# Designing a minibinder against a HicA family toxin

The starting design is a helical minibinder of 90 residues, rich in glutamate, with no reliably predicted way of sitting on its target. That target is a type II toxin-antitoxin system HicA family toxin from Limisphaerales. None of these binders has been made or tested, so all structures and binding outcomes are computed predictions.

Target sequence: MPRPHKADDVFRILREHDARFMIFTNRGKGSHRMVFHPDVQGQRRSFPLPYHRGREIQRGLLKALIRRFDLPANLFD

Starting binder sequence: GEEEEEEEELEELFEEIFYAEYLLAEYYEVVEDYGDEELAEEFIELLDEASDIADELEDKDKIDEVKKEFKKVKKEMKELIKKMYKKIFA

The predicted pose of the binder on its target:
């Protein structure tokens, strides 16, 4: 079961797990963060993560990140 | 009291908007994998709109305005989902 995390903690956990993760604002906008990895089973993959300062990321989004990037199921435990 | 009811209403509205953001991000993934760049961009634009609306809720006086804006977002989501369904699953 994922523990609660704020977006910045999620980004730190992702990069600690795999330094190739890149987090950037898509086209300079600040209302979401694009999570990018260059090689998930040989393919580039991205996922748009809503960014709300001071609020924890919805658990469903944590599960979606795990699925999208083939991450360990317990990464956010 | 009235203050407790407003805080409960505010949290319920946050939860609805955050769930909409979750769905929009999931649909972006589906459309991106299908290869329809234009439709994927429409989902991202709507996700950004939902996120901006959620940020307005820092002010309790904005609950009614946010409800109106979110109703519009939900209507647009329904149309985008229908468009996605016709393109991908038709």
């Amino acid at each position: 079961m994922p523990r609660p995390h704020k977006a910045d903690d999620v980004f730190r956990i992702l990069r600690e797990h795999d330094a190739r993760f890149m987090i950037f604002t898509n086209r300079g906008k600040g209302s979401h963060r694009m999570v990018f990895h260059p090689d998930v089973q040989g393919q580039r993959r991205s996922f748009p993560l809503p960014y709300h300062r001071g609020r924890e990321i919805q658990r469903g989004l944590l599960k979606a990140l795990i699925r999208r990037f083939d991450l360990p199921a317990n990464l956010f435990d | 009291g009235e203050e407790e009811e407003e805080e409960e209403e505010l949290e319920e509205l946050f939860e609805e908007i955050f769930y909409a953001e979750y769905l929009l991000a999931e649909y972006y993934e589906v459309v991106e994998d299908y290869g329809d760049e234009e439709l994927a961009e429409e989902f991202i634009e709507l996700l950004d709109e939902a996120s901006d609306i959620a940020d307005e809720l820092e002010d309790k006086d904005k609950i009614d305005e946010v409800k109106k804006e979110f109703k519009k977002v939900k209507k647009e989501m329904k149309e985008l989902i229908k468009k996605m369904y016709k393109k991908i699953f038709a």

Each step alters the current lead, the best design so far, and is judged against it.

1. Would swapping the starting design for the E26V variant improve predicted binding? Yes, by a wide margin. With Glu26 in its first helix, the binder has no settled placement, whereas Val26 can be located at the fringe of the interface, just brushing target Arg67. So faint a contact does not explain so large a gain, though a small, uncharged side chain may let the helix settle more easily. E26V is carried forward.

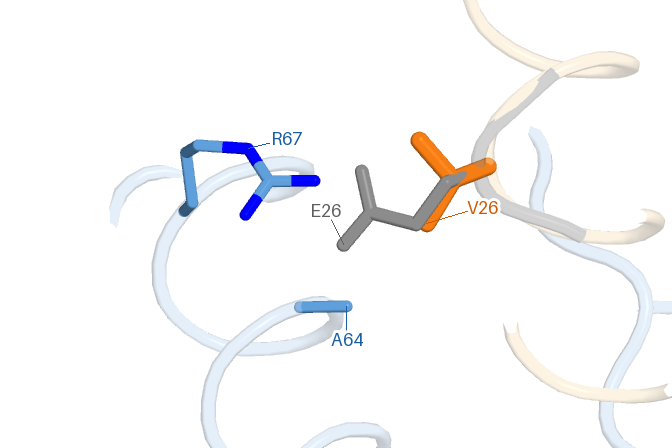
E26V near target Ala64 and Arg67, with the old side chain in gray, the new one in orange and target residues in blue. The close-ups each come from a single predicted structure, whose polar contacts are dashed; some don't hold up in repeat predictions, and the text doesn't count them.

2. How does D48Q look for binding? Poor: predicted binding deteriorates sharply. Asp48, in the binder's second helix, rests against target Ser31 and His32 and forms a hydrogen bond with the histidine. Gln48 still touches His32 but loses that bond, and a new contact between binder Ser51 and target Ser31 does not compensate. The short, acidic side chain seems the better fit in this lead, and it stays.

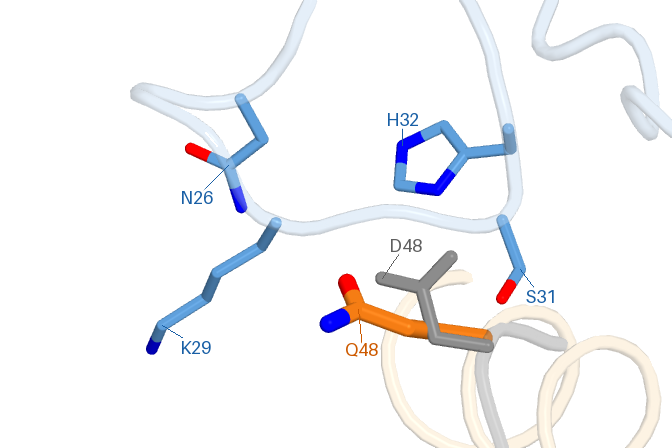
D48Q beside target Asn26, Lys29, Ser31 and His32.

3. Would F14Y tighten or loosen the grip on the target? Likely neither, as predicted binding is about the same. Phe14 in the binder's first helix lies against target Arg55, and Tyr14 does likewise. The aromatic ring they share presumably supplies the contact, with the added hydroxyl contributing little. The current lead keeps Phe14.

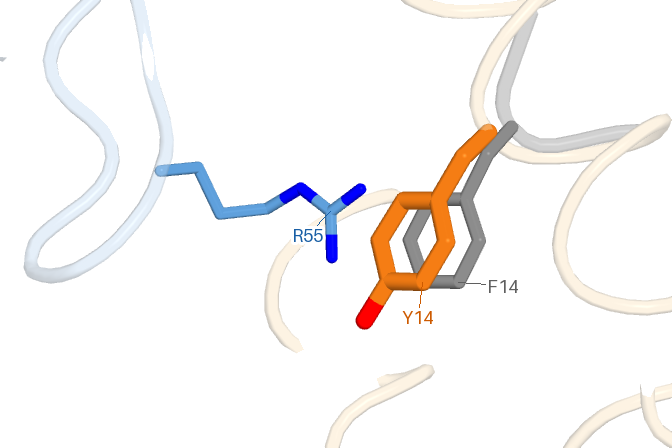
F14Y next to target Arg55.

4. Would the L47V variant be an improvement on the current lead? No, it is a large predicted setback. Leu47 in the binder's second helix nestles against target His32 and Pro48, while Val47 only grazes His32 and Pro50. Binder Ser51 again picks up target Ser31. Valine is shorter and less comfortable in a helix, so it probably cannot fill the space as leucine does. Leu47 stays.

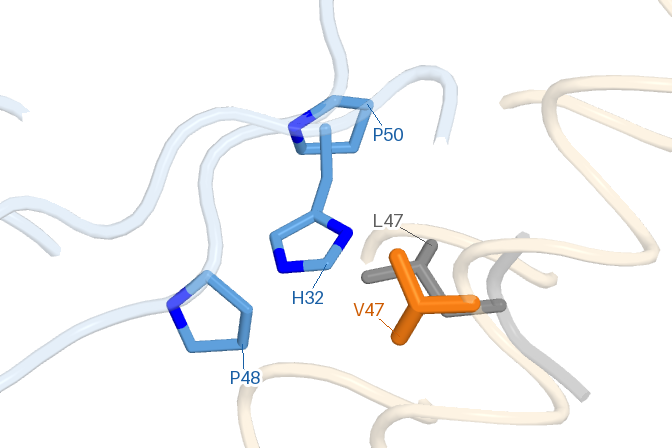
L47V with target His32, Pro48 and Pro50.

5. How does binding fare with E21D? Badly, with a steep predicted decline. Glu21 in the binder's first helix lies against target Pro50 and His52 and hydrogen-bonds to His52. With Asp21, the binder can no longer be placed reliably. Aspartate keeps the charge but is one methylene shorter, which suggests that reach matters here. The change is dropped.

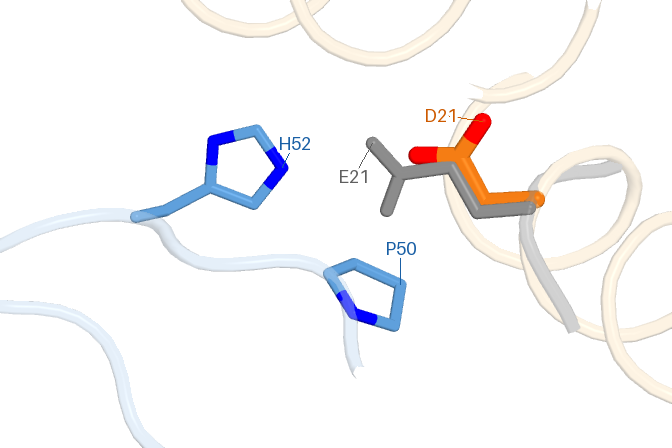
E21D near target Pro50 and His52, with the variant laid onto the earlier design's pose.

6. Would I44R tighten or loosen the modelled grip? Loosen it greatly. Ile44 in the binder's second helix makes a nonpolar contact with target Pro48, and the Arg44 variant has no dependable binding position. A long, positively charged side chain is probably a poor partner for a proline ring, especially on a target already rich in arginine. Ile44 is retained.

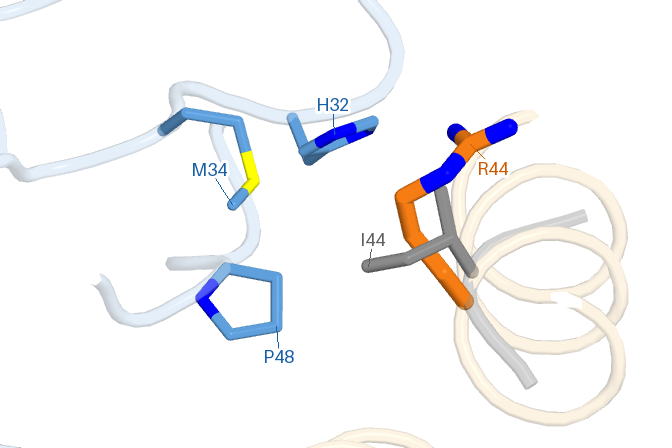
I44R with target His32, Met34 and Pro48.

7. Would trading the current lead for the L47T variant give a better binder? No, the prediction is far worse. Binder Leu47 leans on target His32 and Pro48, but with Thr47 no clear arrangement of the complex emerges. Threonine, like valine, is short and branches close to the backbone, and it is also polar. Both results point to a need for leucine's nonpolar reach, and Leu47 remains.

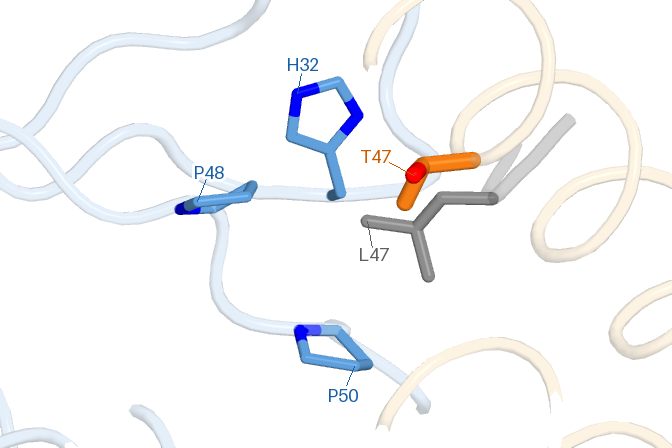
L47T beside target His32, Pro48 and Pro50.

8. How do Y19E and E29T together look for binding? Poor: computed binding falls a long way. In the binder's first helix, Tyr19 skims target Gln58, while Glu29 forms a salt bridge with target Arg67 and rests against Arg68. The variant's placement is too uncertain to assign new contacts. The added charge at position 19 or threonine's weaker taste for helices could be responsible, but the effects cannot be separated. Neither change is kept.

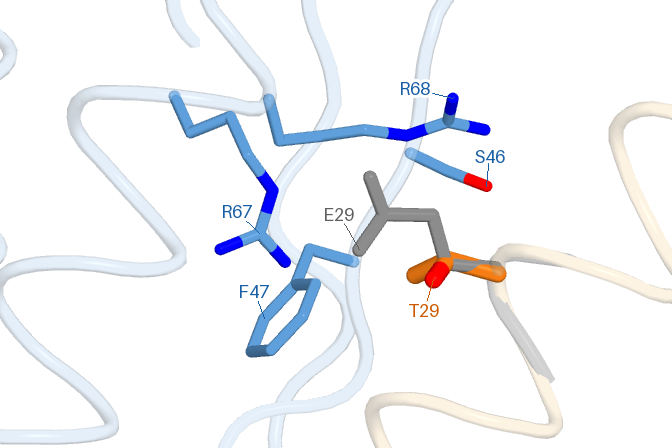
E29T near target Ser46, Phe47, Arg67 and Arg68, with the variant superimposed on the earlier design's pose.

9. Would Y22L tighten or loosen the hold on the target? Tighten it, according to the prediction. Tyr22 in the binder's first helix sits against Gly60 and Leu61 in a target helix, and Leu22 keeps both contacts. Binder Glu29 also comes into contact with target Phe47. A smaller, wholly nonpolar side chain may suit this patch better and let the helix seat more snugly. Y22L joins E26V in the current lead.

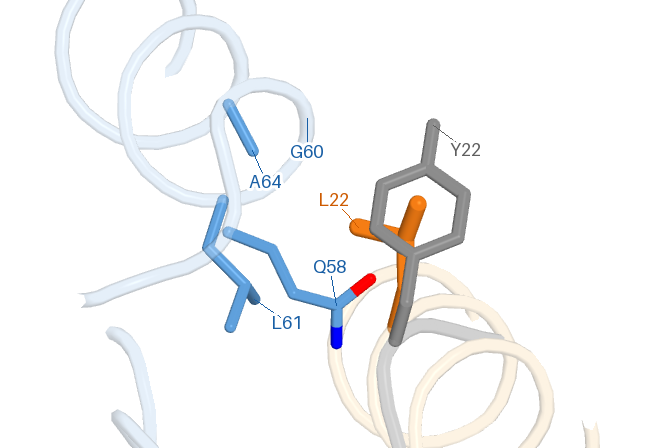
Y22L among target Gln58, Gly60, Leu61 and Ala64.

10. Would switching to the D64E variant improve predicted binding? No, it is a sideways move. Position 64 lies in the binder's third helix, and neither aspartate nor glutamate makes a consistent contact with the target from there. A conservative change away from the interface would be expected to matter little. Asp64 stays.

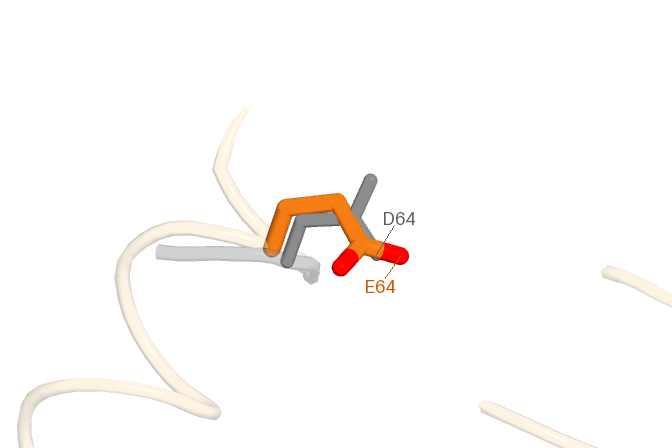
D64E, with no target residue close enough to be drawn.

11. What is the outlook for binding with V26K and E32W? Much worse, as modelled. In the binder's first helix, Val26 lightly touches target Arg67, whereas Lys26 brings a positive charge close to that positive side chain. Binder Glu32 hydrogen-bonds to target Ser46 and forms a salt bridge with Arg68, while Trp32 merely brushes these two and Arg44. Elsewhere, binder Glu11 gains a salt bridge to target Arg55 and binder Phe14 meets target His52, but binder Phe18 loses its backbone hydrogen bond to target Gln58. Repulsion and lost polar bonds are both plausible causes, and neither is isolated. The pair is discarded.

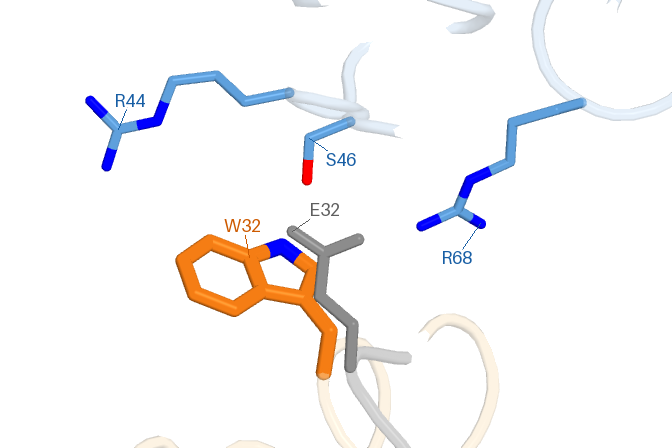
E32W with target Arg44, Ser46 and Arg68.

12. Would D48S strengthen or weaken the predicted grip? Weaken it considerably. Binder Asp48 hydrogen-bonds to target His32, and so does Ser48. Binder Asp55 gains a hydrogen bond to target Ser31, while binder Glu29 loses its contact with target Phe47. The local contacts do not explain the drop, though the distant loss hints at a shift in how this particular design sits. The current lead is unchanged.

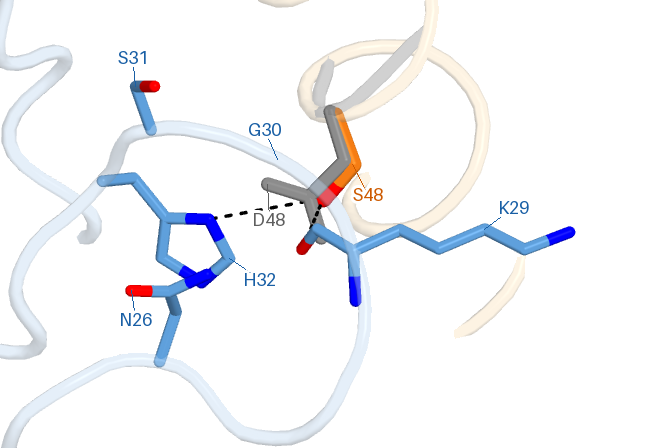
D48S near target Asn26, Lys29, Gly30, Ser31 and His32.

13. Would a variant carrying E21F and E32Q improve on the current lead? No, it is a major setback in predicted binding. Binder Glu21 hydrogen-bonds to target His52, and binder Glu32 engages target Ser46 and Arg68. Phenylalanine cannot supply that hydrogen bond, glutamine cannot form the salt bridge, and the variant finds no convincing position on the target. Either loss might account for the result. Both glutamates stay.

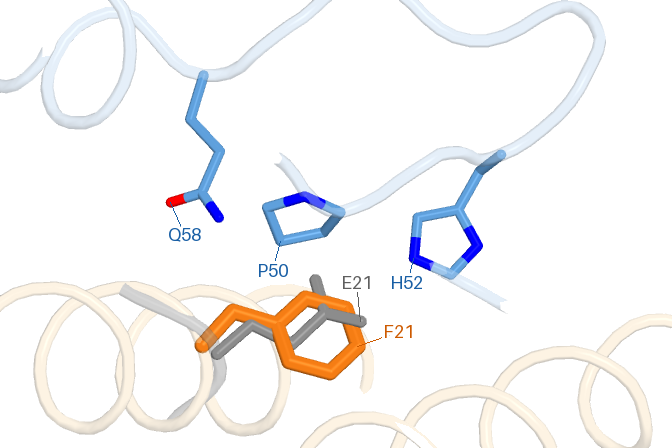
E21F near target Pro50, His52 and Gln58, with the variant overlaid on the earlier design's pose.

14. How do F14R and E21F look for binding? Unpromising, with a large predicted loss. In the current lead, Phe14 rests on target Arg55 and Glu21 on target Pro50 and His52. The variant cannot be positioned with any certainty. Arg14 could be repelled by target Arg55, and Phe21 lacks a polar tip, but the blame cannot be divided between them. Neither is adopted.

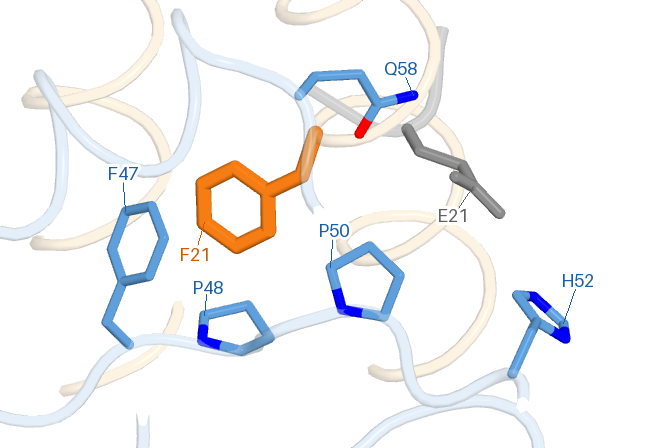
E21F among target Phe47, Pro48, Pro50, His52 and Gln58.

15. Would E21F with D55G tighten or loosen the grip? The pair is predicted to loosen it severely. Binder Glu21 and Asp55, from the first and second helices, both hydrogen-bond to target His52. Replacing them removes both partners and leaves the binding mode unresolved, and glycine may also destabilize the second helix. E21F is common to three poor variants, which casts suspicion on it, although none tests it alone. The current lead stands.

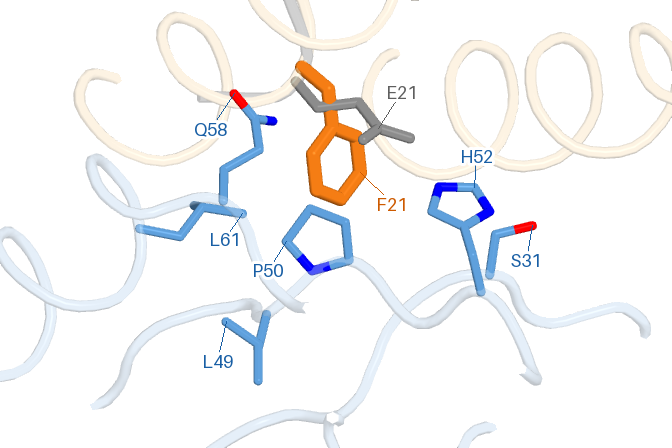
E21F with target Ser31, Leu49, Pro50, His52, Gln58 and Leu61, the variant laid onto the earlier design's pose.

16. Would swapping the current lead for the variant with E29A and D48S improve predicted binding? Yes, it is an improvement. Binder Glu29 touches target Phe47 and Arg68 and forms a salt bridge with Arg67, while Ala29 keeps only the Arg68 contact. Binder Ser48 preserves the hydrogen bond to target His32. Binder Glu32 now also presses against target Ser46, and binder Glu58 gains a salt bridge to target Arg55. Since D48S alone does far worse in step 12, E29A makes the difference, at least alongside Ser48. Small, helix-friendly alanine may allow a seating that outweighs the lost salt bridge. Both changes are kept.

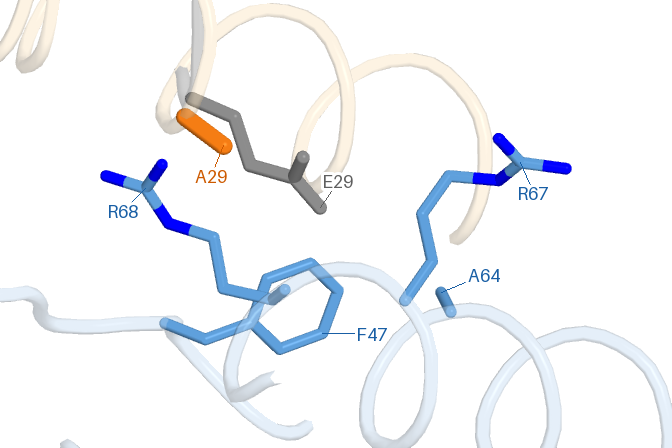
E29A beside target Phe47, Ala64, Arg67 and Arg68.

The best design overall is that of step 16, carrying Y22L, E26V, E29A and D48S. Its predicted binding is far better than that of the starting design, and its interface is modelled with confidence.

Final binder sequence: GEEEEEEEELEELFEEIFYAELLLAVYYAVVEDYGDEELAEEFIELLSEASDIADELEDKDKIDEVKKEFKKVKKEMKELIKKMYKKIFA

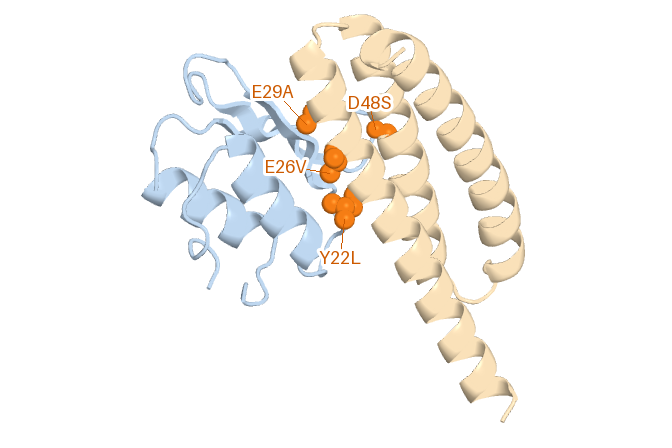
The whole final complex, with the target in pale blue, the binder in pale orange and the side chains that differ from the start as orange spheres.

The predictions favor a binder that presents two helices to this target, with nonpolar contacts flanked by polar ones. Binder Ala25, Tyr28, Ile44 and Leu47 gather around target Pro48, with Ala25 also reaching target Phe47, and Tyr28 and Ile44 reaching target Met34. Leucine is preferred to tyrosine at binder position 22, against target Gly60 and Leu61. Either phenylalanine or tyrosine serves at position 14 against target Arg55, and binder Phe18, never varied, spans target His52, Arg55 and Gln58.

Around these, the favored design places acidic side chains within reach of specific partners: binder Glu21 and Asp55 at target His52, Glu32 at target Ser46 and Arg68, Asp33 at target Arg68, Asp52 at target Ser31, and Glu58 at target Arg55. Yet positions 26 and 29 do best with small, nonpolar valine and alanine, despite the target arginines nearby. Position 48 appears to need a short hydrogen-bonding partner for target His32, with serine succeeding only alongside Ala29.

The predictions argue against shortening binder Glu21 or Leu47, or putting arginine at 44 or glutamine at 48. More tentatively, because the evidence comes from paired changes, they also disfavor stripping the acids from positions 32 and 55 and setting positive charges opposite the target's arginines.